# A helical minibinder against a bS18 acetyltransferase

The target was the [ribosomal protein bS18]-alanine N-acetyltransferase of Pseudidiomarina, a member of the enzyme family that acetylates the N-terminus of ribosomal protein bS18.

Target sequence: MTSTLSISPLDWTPAVSKVEASAAALPWSEMNLRSCFEADYQNFGIWSQDARELYAFILVHQPLADEWTIMNIAVAPQAQRQGYAEALVRHVLAKAARQPAKVFLEVRSSNNAARKLYQKVGFQEIGLRKNYYPTLSDTKEDAIVMLWHKPTEI

Starting minibinder, 89 residues: MTLLELYEILKKRKLSPEIIEIALEIVLELIKKYASEHPGNSFLANHWMRVMKREVKRVAEKTDDPEEVAERKKRILLRYLRFFLRQIQ

Here is the predicted structure of the unmutated complex.
């Protein structure tokens, strides 16, 4: 059970760029990552036991109390397949569930593992953006738009 | 006209609703151009546009006082323009 993981608020650190660069085929620039460390963001990380290495992060934009967007998630290669991405997403959804919030995200159509993870935690695919993400072959890839909302009590 | 000059113009205390709408279109077009010139940033640029449009739409749902609408839209514009200026450094 991943509930023993230490998820903590994350302030900007160059380690964010390091994790992003190690985890993504087309990483965000440092400038784009830093743009998510503003007042209307809630960001979280998972650190090594000695707090010297950032293993994973999630960047969440909350410009409106009831509409949140997961902007980016990354897990360093050495920390992958240990449930860290799921733990970070569930942490965010637990916070969103305390208020009438909807949580959006967009994911590459080819990223089946992430799509399955998001569906597992309660996201639904609600749309598609054609030719949205760049690829390594100078072409574009579709994005799947996904939505999570607080379960309705019956 | 530079982006900084546009920012300084928009900081004027009173702008007519017509000028605010023109400024909204200018900022949206600048973000679109930025996205086309930096394909790796298109997700963020599209996100900024969608959120800005959503915030602007909510102003009209909250009040129909034209001066209050214009002032609230101006605050949104200035915030997003400031973010954009930092991105192009």
């Amino acid at each position: 059970m991943t509930s023993t993981l230490s998820i903590s608020p994350l302030d900007w650190t160059p380690a964010v760029s390091k994790v992003e660069a190690s985890a993504a085929a087309l990483p965000w620039s440092e400038m784009n990552l830093r743009s998510c460390f503003e007042a209307d963001y809630q960001n979280f990380g998972i650190w090594s036991q000695d707090a010297r290495e950032l293993y994973a992060f999630i960047l969440v934009h909350q410009p409106l109390a009831d509409e949140w967007t997961i902007m980016n998630i990354a897990v360093a290669p050495q920390a992958q397949r240990q449930g860290y991405a799921e733990a970070l997403v569930r942490h965010v959804l637990a916070k969103a569930a305390r208020q009438p919030a909807k949580v959006f995200l967009e994911v590459r159509s080819s990223n089946n593992a992430a799509r399955k993870l998001y569906q597992k935690v309660g996201f639904q695919e609600i749309g598609l953006r054609k030719n949205y993400y760049p690829t390594l072959s100078d072409t574009k890839e579709d994005a799947i738009v996904m939505l999570w909302h607080k379960p309705t009590e019956i | 006209m530079t982006l900084l000059e546009l920012y300084e113009i928009l900081k004027k205390r009173k702008l007519s609703p017509e000028i605010i709408e023109i400024a909204l279109e200018i900022v949206l077009e600048l973000i679109k151009k930025y996205a086309s010139e930096h394909p790796g940033n298109s997700f963020l640029a599209n996100h900024w546009m969608r959120v800005m449009k959503r915030e602007v739409k909510r102003v009209a749902e909250k009040t129909d006082d034209p001066e209050e609408v214009a002032e609230r839209k101006k605050r949104i514009l200035l915030r997003y323009l400031r973010f954009f200026l930092r991105q192009i450094q």

All structures and effects on binding described here were computed, and none was measured.

The site on the target had a floor of β-strands carrying His61, Thr69, Met71, Glu106 and Arg129. Loops supplied the aromatic residues Trp28, Tyr132 and Tyr133. One edge ran from Pro63 and Leu64 to the acidic Asp66 and Glu67, and another followed a helix bearing Met31, Asn32 and Ser35 into a loop with Glu38 and Asp40. The binder laid its third helix across this site, with further contacts from helix 4.

In each round, a script made one or more substitutions in the parent sequence, meaning the best design up to that point.

## The strand floor and aromatic loops

Round 1 made His47Met in binder helix 3. The histidine had hydrogen-bonded to target His61 while resting against Thr69 and Met71. Predicted affinity after the substitution turned out far lower, and the parent sequence was kept. The variant could not be placed reliably on the target. Methionine offers nonpolar bulk but cannot reproduce the hydrogen bonding or flat shape of an imidazole, and this part of the floor probably needed one or both.

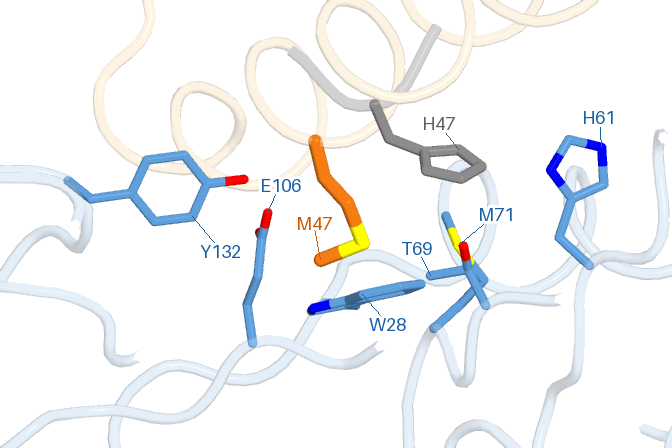
His47Met, with the old side chain in gray, the new one in orange and target residues, including His61, Thr69 and Met71, in blue. These views use one predicted model apiece and draw its polar contacts as dashes; the text follows the consensus of the predictions, so the two can differ.

Round 2 tried Phe43Asn, a turn earlier on the same helix, where the binder's ring lay against target Trp28, Tyr132 and Tyr133. Placed in the parent sequence, it shifted modelled binding very unfavorably and was dropped. No dependable bound arrangement emerged. A small polar amide presumably could not cover the aromatic surface that the phenyl ring had buried.

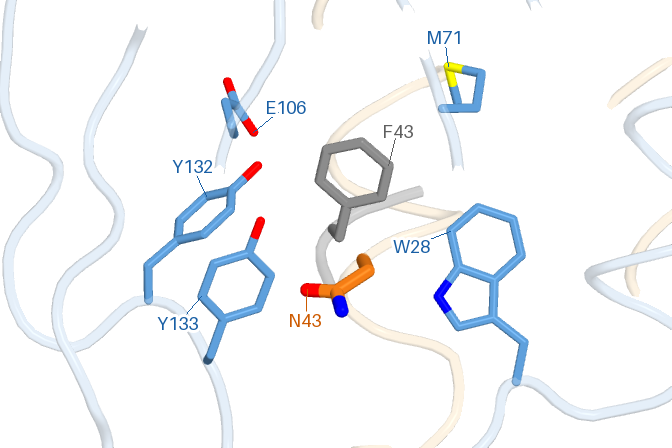
Phe43Asn laid onto the earlier design's pose, near target Trp28, Tyr132 and Tyr133.

## The edges of the site and the Trp28 patch

Round 3 introduced Arg54Ile in binder helix 3, replacing an arginine that leaned on target Glu67 and formed a salt bridge with it. The binder was predicted to be about as sticky toward the target as before, so Arg54 stayed. The isoleucine touched target Leu64 and Glu67. Binder Arg50 meanwhile left target Glu106 and Arg129 to pair with Glu67 and hydrogen-bond to Thr69, and binder Phe43 lost touch with target Tyr133. The new packing and the substitute salt bridge may have offset the losses.

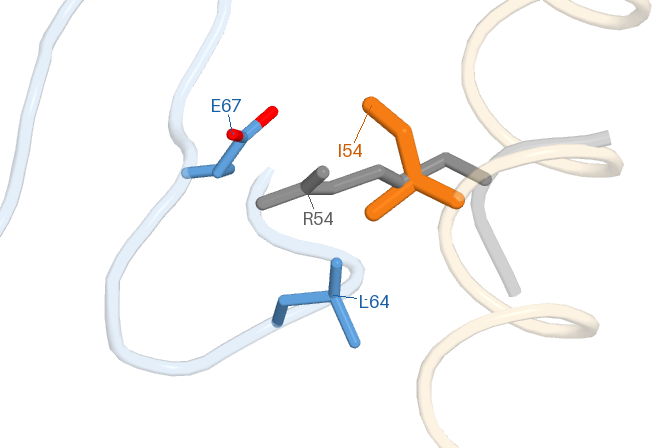
Arg54Ile beside target Leu64 and Glu67.

Round 4 combined Leu44Gln in binder helix 3 with Phe83Glu in helix 4. The leucine had sat against target Trp28 and Asn32, and the phenylalanine against target Glu38. The pair appeared detrimental to predicted binding and was not retained. The variant's position on the target was uncertain. A polar amide beside the tryptophan or a carboxylate beside the glutamate could each have been costly, but their effects could not be separated.

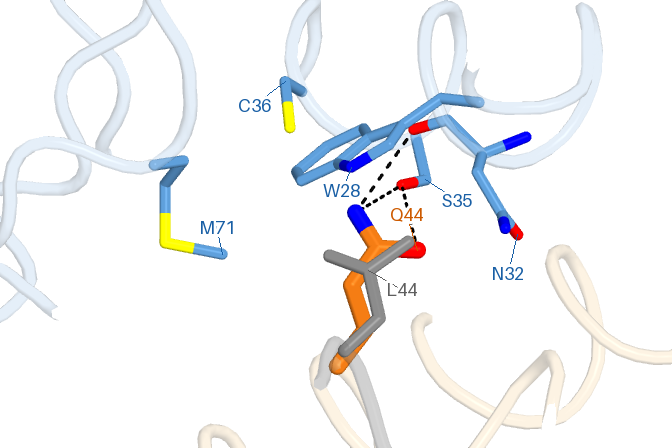
Leu44Gln with target Trp28, Asn32 and Met71 nearby.

Round 5 made Ala60Val, at a position in binder helix 3 with no consistent target contact. It appeared to have essentially no effect on computed binding, and the alanine was kept. Valine did not engage the target either, which probably accounted for the result. Elsewhere, binder Arg50 lost its hydrogen bond to target Tyr132 and binder Gln87 lost contact with target Met31, without evident cost.

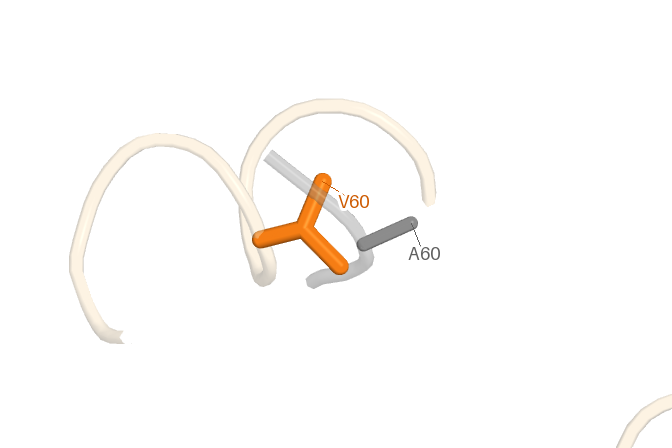
Ala60Val, with no target residue close enough to be drawn.

Round 6 tested Leu44Met, changing the binder leucine that touched target Trp28 and Asn32. Predicted affinity came out about unchanged, and the parent sequence stood. Methionine stayed on Trp28 and reached target Met71 in place of Asn32, while binder Arg58 and Gln87 slipped off target Leu64 and Met31, respectively. A flexible hydrophobic side chain of similar volume seemed to serve as well as leucine.

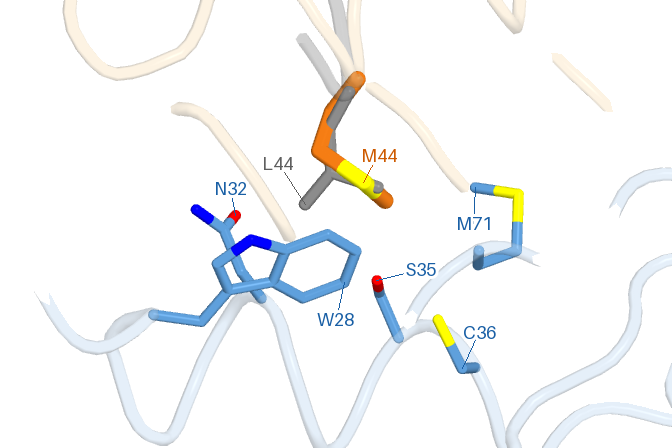
Leu44Met among target Trp28, Asn32, Ser35, Cys36 and Met71.

Round 7 brought Gln87Ile to the end of binder helix 4, where the glutamine lay against target Met31. In the parent sequence, this shifted modelled binding favorably, and it was carried forward. The isoleucine settled against target Ser35. A compact nonpolar side chain may have fitted the face of this target helix at less cost than a flexible amide with no hydrogen-bond partner across the interface.

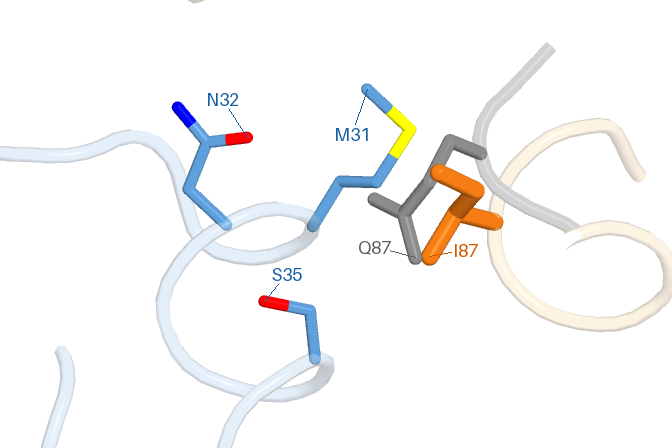
Gln87Ile next to target Met31, Asn32 and Ser35.

Round 8 paired Leu44Val with Val51Leu, both in binder helix 3. Leu44 had contacted target Trp28 and Asn32, and Val51 had contacted target Pro63. Together they rendered the binder much less sticky in the prediction, and both were discarded. There was no trustworthy complex to inspect. The exchange preserved amino acid composition, so shape was the likely problem: too short and β-branched at position 44, too bulky at position 51, or both.

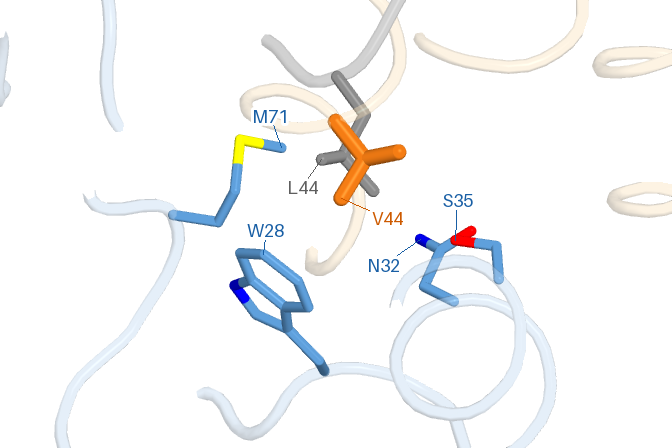
Leu44Val facing target Trp28, Asn32, Ser35 and Met71.

Round 9 made Leu44Tyr alone, again at the binder's contact with target Trp28 and Asn32. It appeared highly detrimental to predicted binding, so leucine remained. The variant found no well-defined placement. Given that methionine had been tolerated, the space probably accepted a medium aliphatic chain but could not accommodate a rigid ring tipped with a hydroxyl.

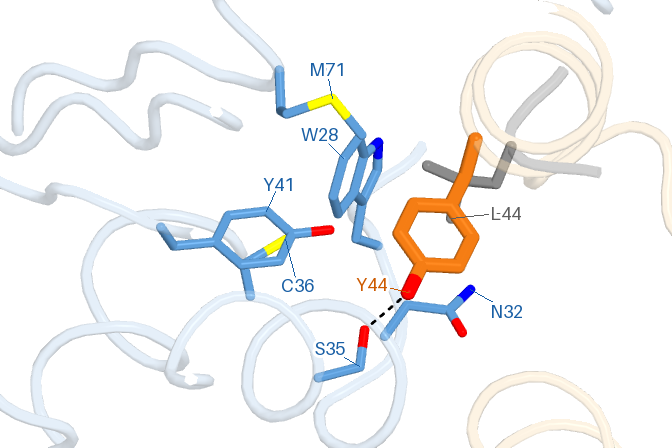
Leu44Tyr with surrounding target residues, including Trp28, Asn32 and Tyr41.

## Tyr132 and the outer contacts

Round 10 introduced Asn46Asp in binder helix 3, where the asparagine rested on target Tyr132. The substitution appeared to improve computed binding and joined Ile87 in the parent sequence. Aspartate kept the packing and added a hydrogen bond to Tyr132, plausibly because a carboxylate is a good acceptor for a phenolic hydroxyl. Farther away, binder Tyr34 gained a hydrogen bond to target Asn32, and binder Trp48 met target Ser35 and hydrogen-bonded to target Tyr41. Some of the benefit may therefore have come from a small reseating of the binder.

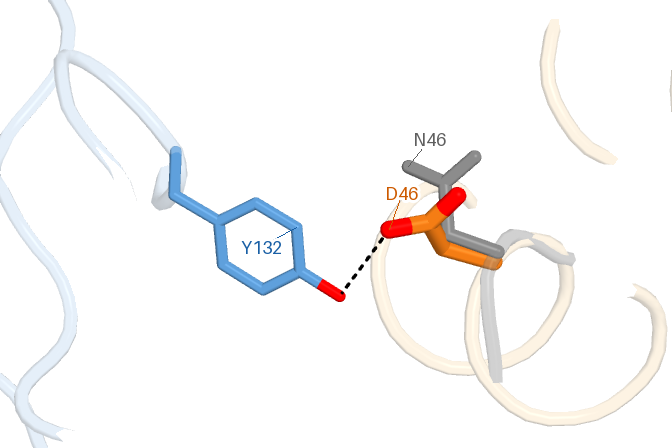
Asn46Asp alongside target Tyr132.

Round 11 combined Glu37Asp in binder helix 2 with Glu55Met in helix 3. Glu37 had no persistent partner on the target, whereas Glu55 lay against target Leu64. Predicted affinity following the pair was lower, and neither was kept. Asp37 remained out of contact and Met55 still touched Leu64, but binder Trp48 and Phe83 came away from target Ser35 and Glu38, respectively. Those losses may have mattered, though the contacts at the substituted positions did not explain the result.

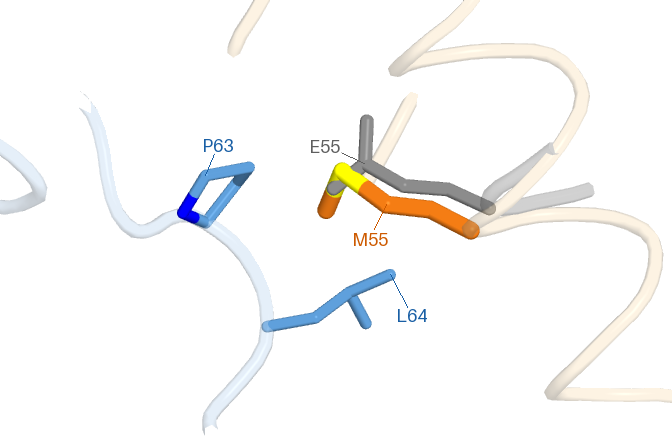
Glu55Met beside target Pro63 and Leu64.

Round 12 tried Arg79Met in binder helix 4, at an arginine that formed a salt bridge with target Asp40. It moved the parent sequence's modelled binding in an unfavorable direction and was set aside. Methionine made no lasting target contact. Target Tyr132 also changed partners, losing its hydrogen bond with binder Asp46 while gaining one with Arg50 and a backbone hydrogen bond with Phe43. Loss of the charge pair at this acidic edge was the simplest interpretation.

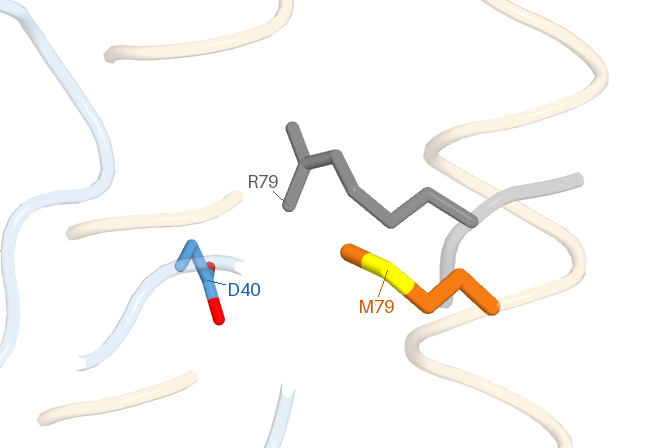
Arg79Met near target Asp40.

## The aromatic cluster and its flanks

Round 13 made Phe43Asp and Glu55Lys in binder helix 3. The phenylalanine had nestled among target Trp28, Tyr132 and Tyr133, and the glutamate had touched target Leu64. The resulting binder was predicted to be far less sticky, and the parent sequence was retained. Its binding geometry was unresolved. Putting a charge into the aromatic cluster was the likelier cause, in keeping with round 2, although the lysine could have contributed.

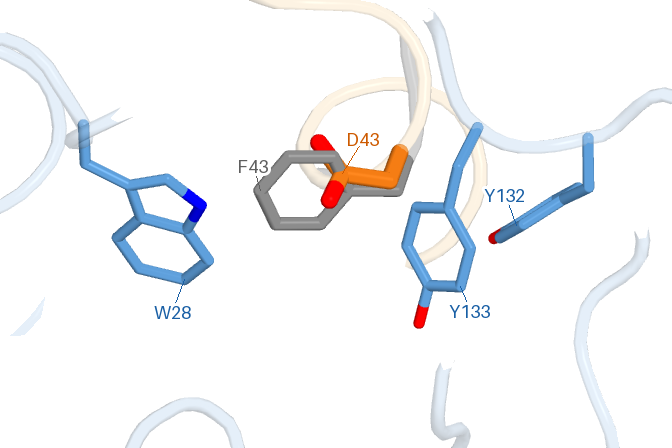
Phe43Asp amid target Trp28, Tyr132 and Tyr133.

Round 14 coupled Phe43Glu, at the same aromatic contact, with Arg86Asn in binder helix 4, where the arginine formed a salt bridge with target Glu38. The combination appeared severely detrimental to computed binding and was rejected. Again no reliable complex formed in the modelling. Glutamate reaches farther than aspartate, but probably made no better replacement for a hydrophobic ring. This round alone could not establish the part played by Asn86.

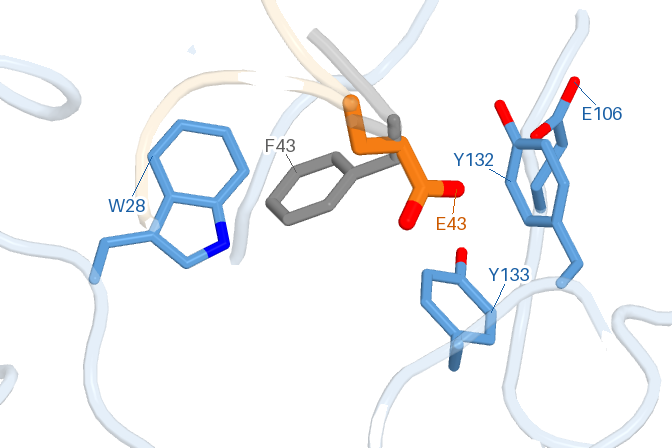
Phe43Glu superimposed on the earlier design's pose, with target Trp28, Glu106, Tyr132 and Tyr133.

Round 15 coupled Arg86Asn with Ser42Ala in binder helix 3. The serine had only grazed target Tyr132, while the arginine paired with target Glu38. These substitutions appeared to improve predicted binding, and both entered the parent sequence. Asn86 lay against Glu38 and hydrogen-bonded to it, and Ala42 made no regular target contact. Binder Glu55 gained contact with target Pro63, while binder Trp48 lost its hydrogen bond to target Tyr41.

Alanine may have steadied the helix, or the shorter amide may have suited Glu38, but neither was tested alone. The result did suggest that Phe43Glu had been the main liability in round 14.

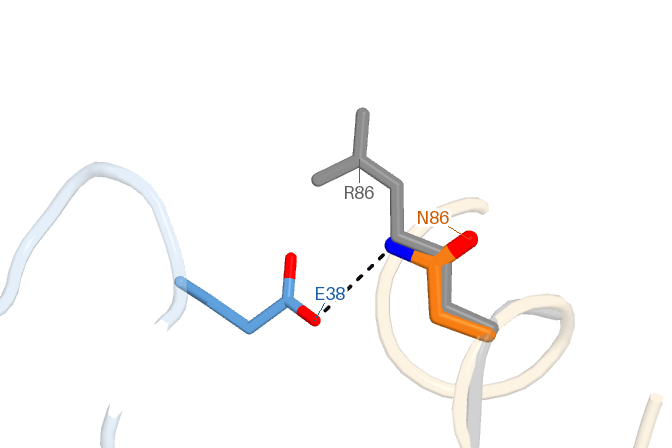
Arg86Asn next to target Glu38.

## The charged contacts of helix 3

Round 16 made Lys12Asn in binder helix 1 and Arg58Lys in helix 3. Lys12 had no stable contact with the target, while Arg58 leaned on target Leu64 and formed salt bridges with Asp66 and Glu67. Predicted affinity turned out far lower, and the pair was dropped. Lys58 kept the same partners and Asn12 stayed off the target, so the contacts did not explain the fall. Arginine's hydrogen-bonding geometry or an effect of position 12 on the fold might have been involved.

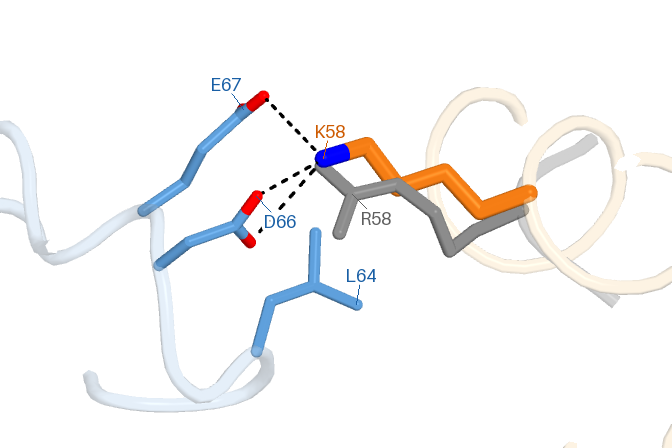
Arg58Lys with target Leu64, Asp66 and Glu67.

Round 17 introduced Asp46Trp and Arg50Lys, a turn apart in binder helix 3. Asp46 had touched and hydrogen-bonded to target Tyr132. Arg50 had formed a salt bridge with target Glu106 while lying against target Arg129, despite their like charges. In the parent sequence, the pair shifted modelled binding sharply for the worse and was not kept. No convincing bound position emerged. The indole may have crowded Tyr132, and lysine may have lacked the reach and flat guanidinium group of arginine.

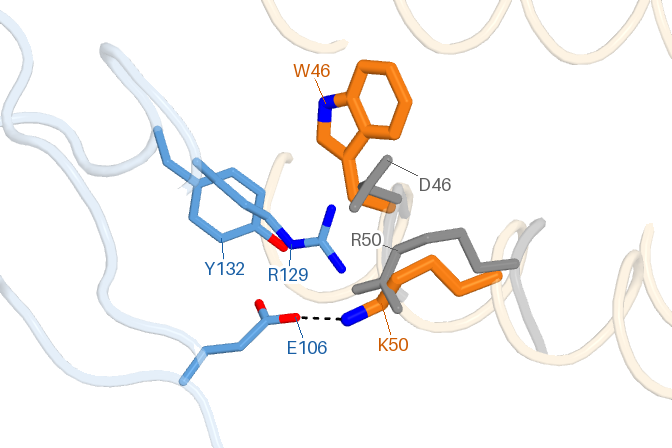
Arg50Lys and Asp46Trp near target Glu106, Arg129 and Tyr132.

Round 18 tested Arg50Glu, reversing the charge of the binder residue that paired with target Glu106 and rested on Arg129. It appeared to impair predicted binding greatly, and the arginine stayed. Glu50 did form a salt bridge with target Arg129. Binder Phe43 traded target Tyr133 for Glu106, and binder His38 picked up target Met31. The new charge pair probably could not repay the loss of the old one, especially with a carboxylate now close to Glu106.

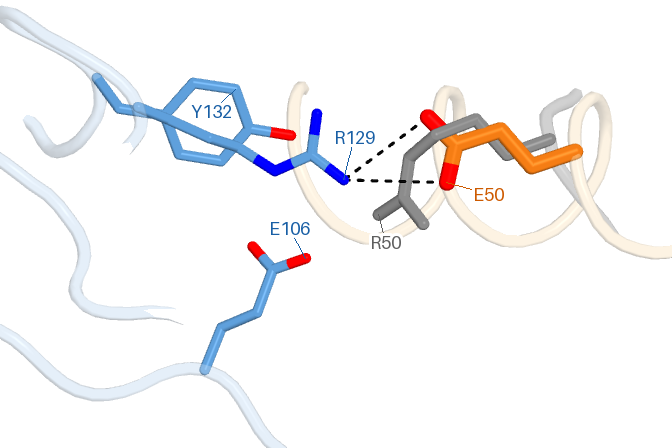
Arg50Glu among target Glu106, Arg129 and Tyr132.

## The interface as a whole

The best design was the one from round 15, carrying Ser42Ala, Asn46Asp, Arg86Asn and Gln87Ile. It was predicted to bind far better than the starting design, and its interface was modelled with confidence.

Final sequence: MTLLELYEILKKRKLSPEIIEIALEIVLELIKKYASEHPGNAFLADHWMRVMKREVKRVAEKTDDPEEVAERKKRILLRYLRFFLNIIQ

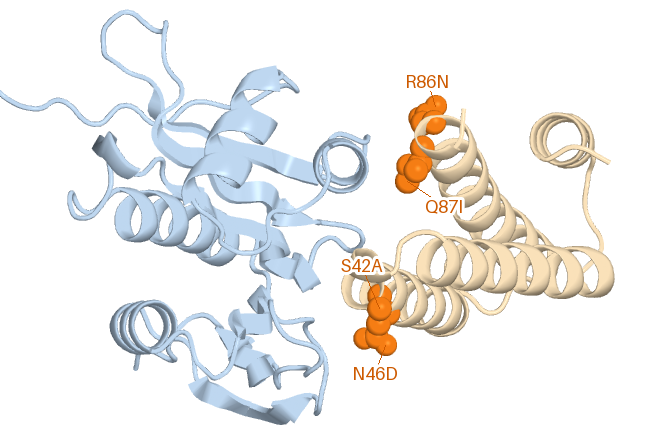
The whole final complex, with the target in pale blue, the binder in pale orange and the side chains that differ from the start as orange spheres.

The predictions favored a binder anchored by helix 3, with Phe43 in the target's aromatic cluster, His47 hydrogen-bonded to target His61, and Arg50 paired with target Glu106. Binder position 44 suited a medium hydrophobic side chain, leucine or methionine, against target Trp28, and position 46 did better with aspartate than asparagine beside target Tyr132.

Around that core, they favored binder Arg79 opposite target Asp40 and a nonpolar Ile87 against target Met31 and Ser35. Binder Ala42 and Asn86 were supported only as a pair, and the case for keeping Val51 and Arg58 also rested on paired substitutions. Binder positions 54 and 60 tolerated the hydrophobic replacements tried.

The changes to avoid in the binder, by these predictions, were polar or acidic residues at 43, tyrosine at 44, methionine at 47 or 79, and charge reversal at 50. Added hydrophobicity was no general remedy: the modelled target preferred nonpolar groups of the right shape on its nonpolar patches, with hydrogen-bonding or positively charged partners for its polar and acidic residues.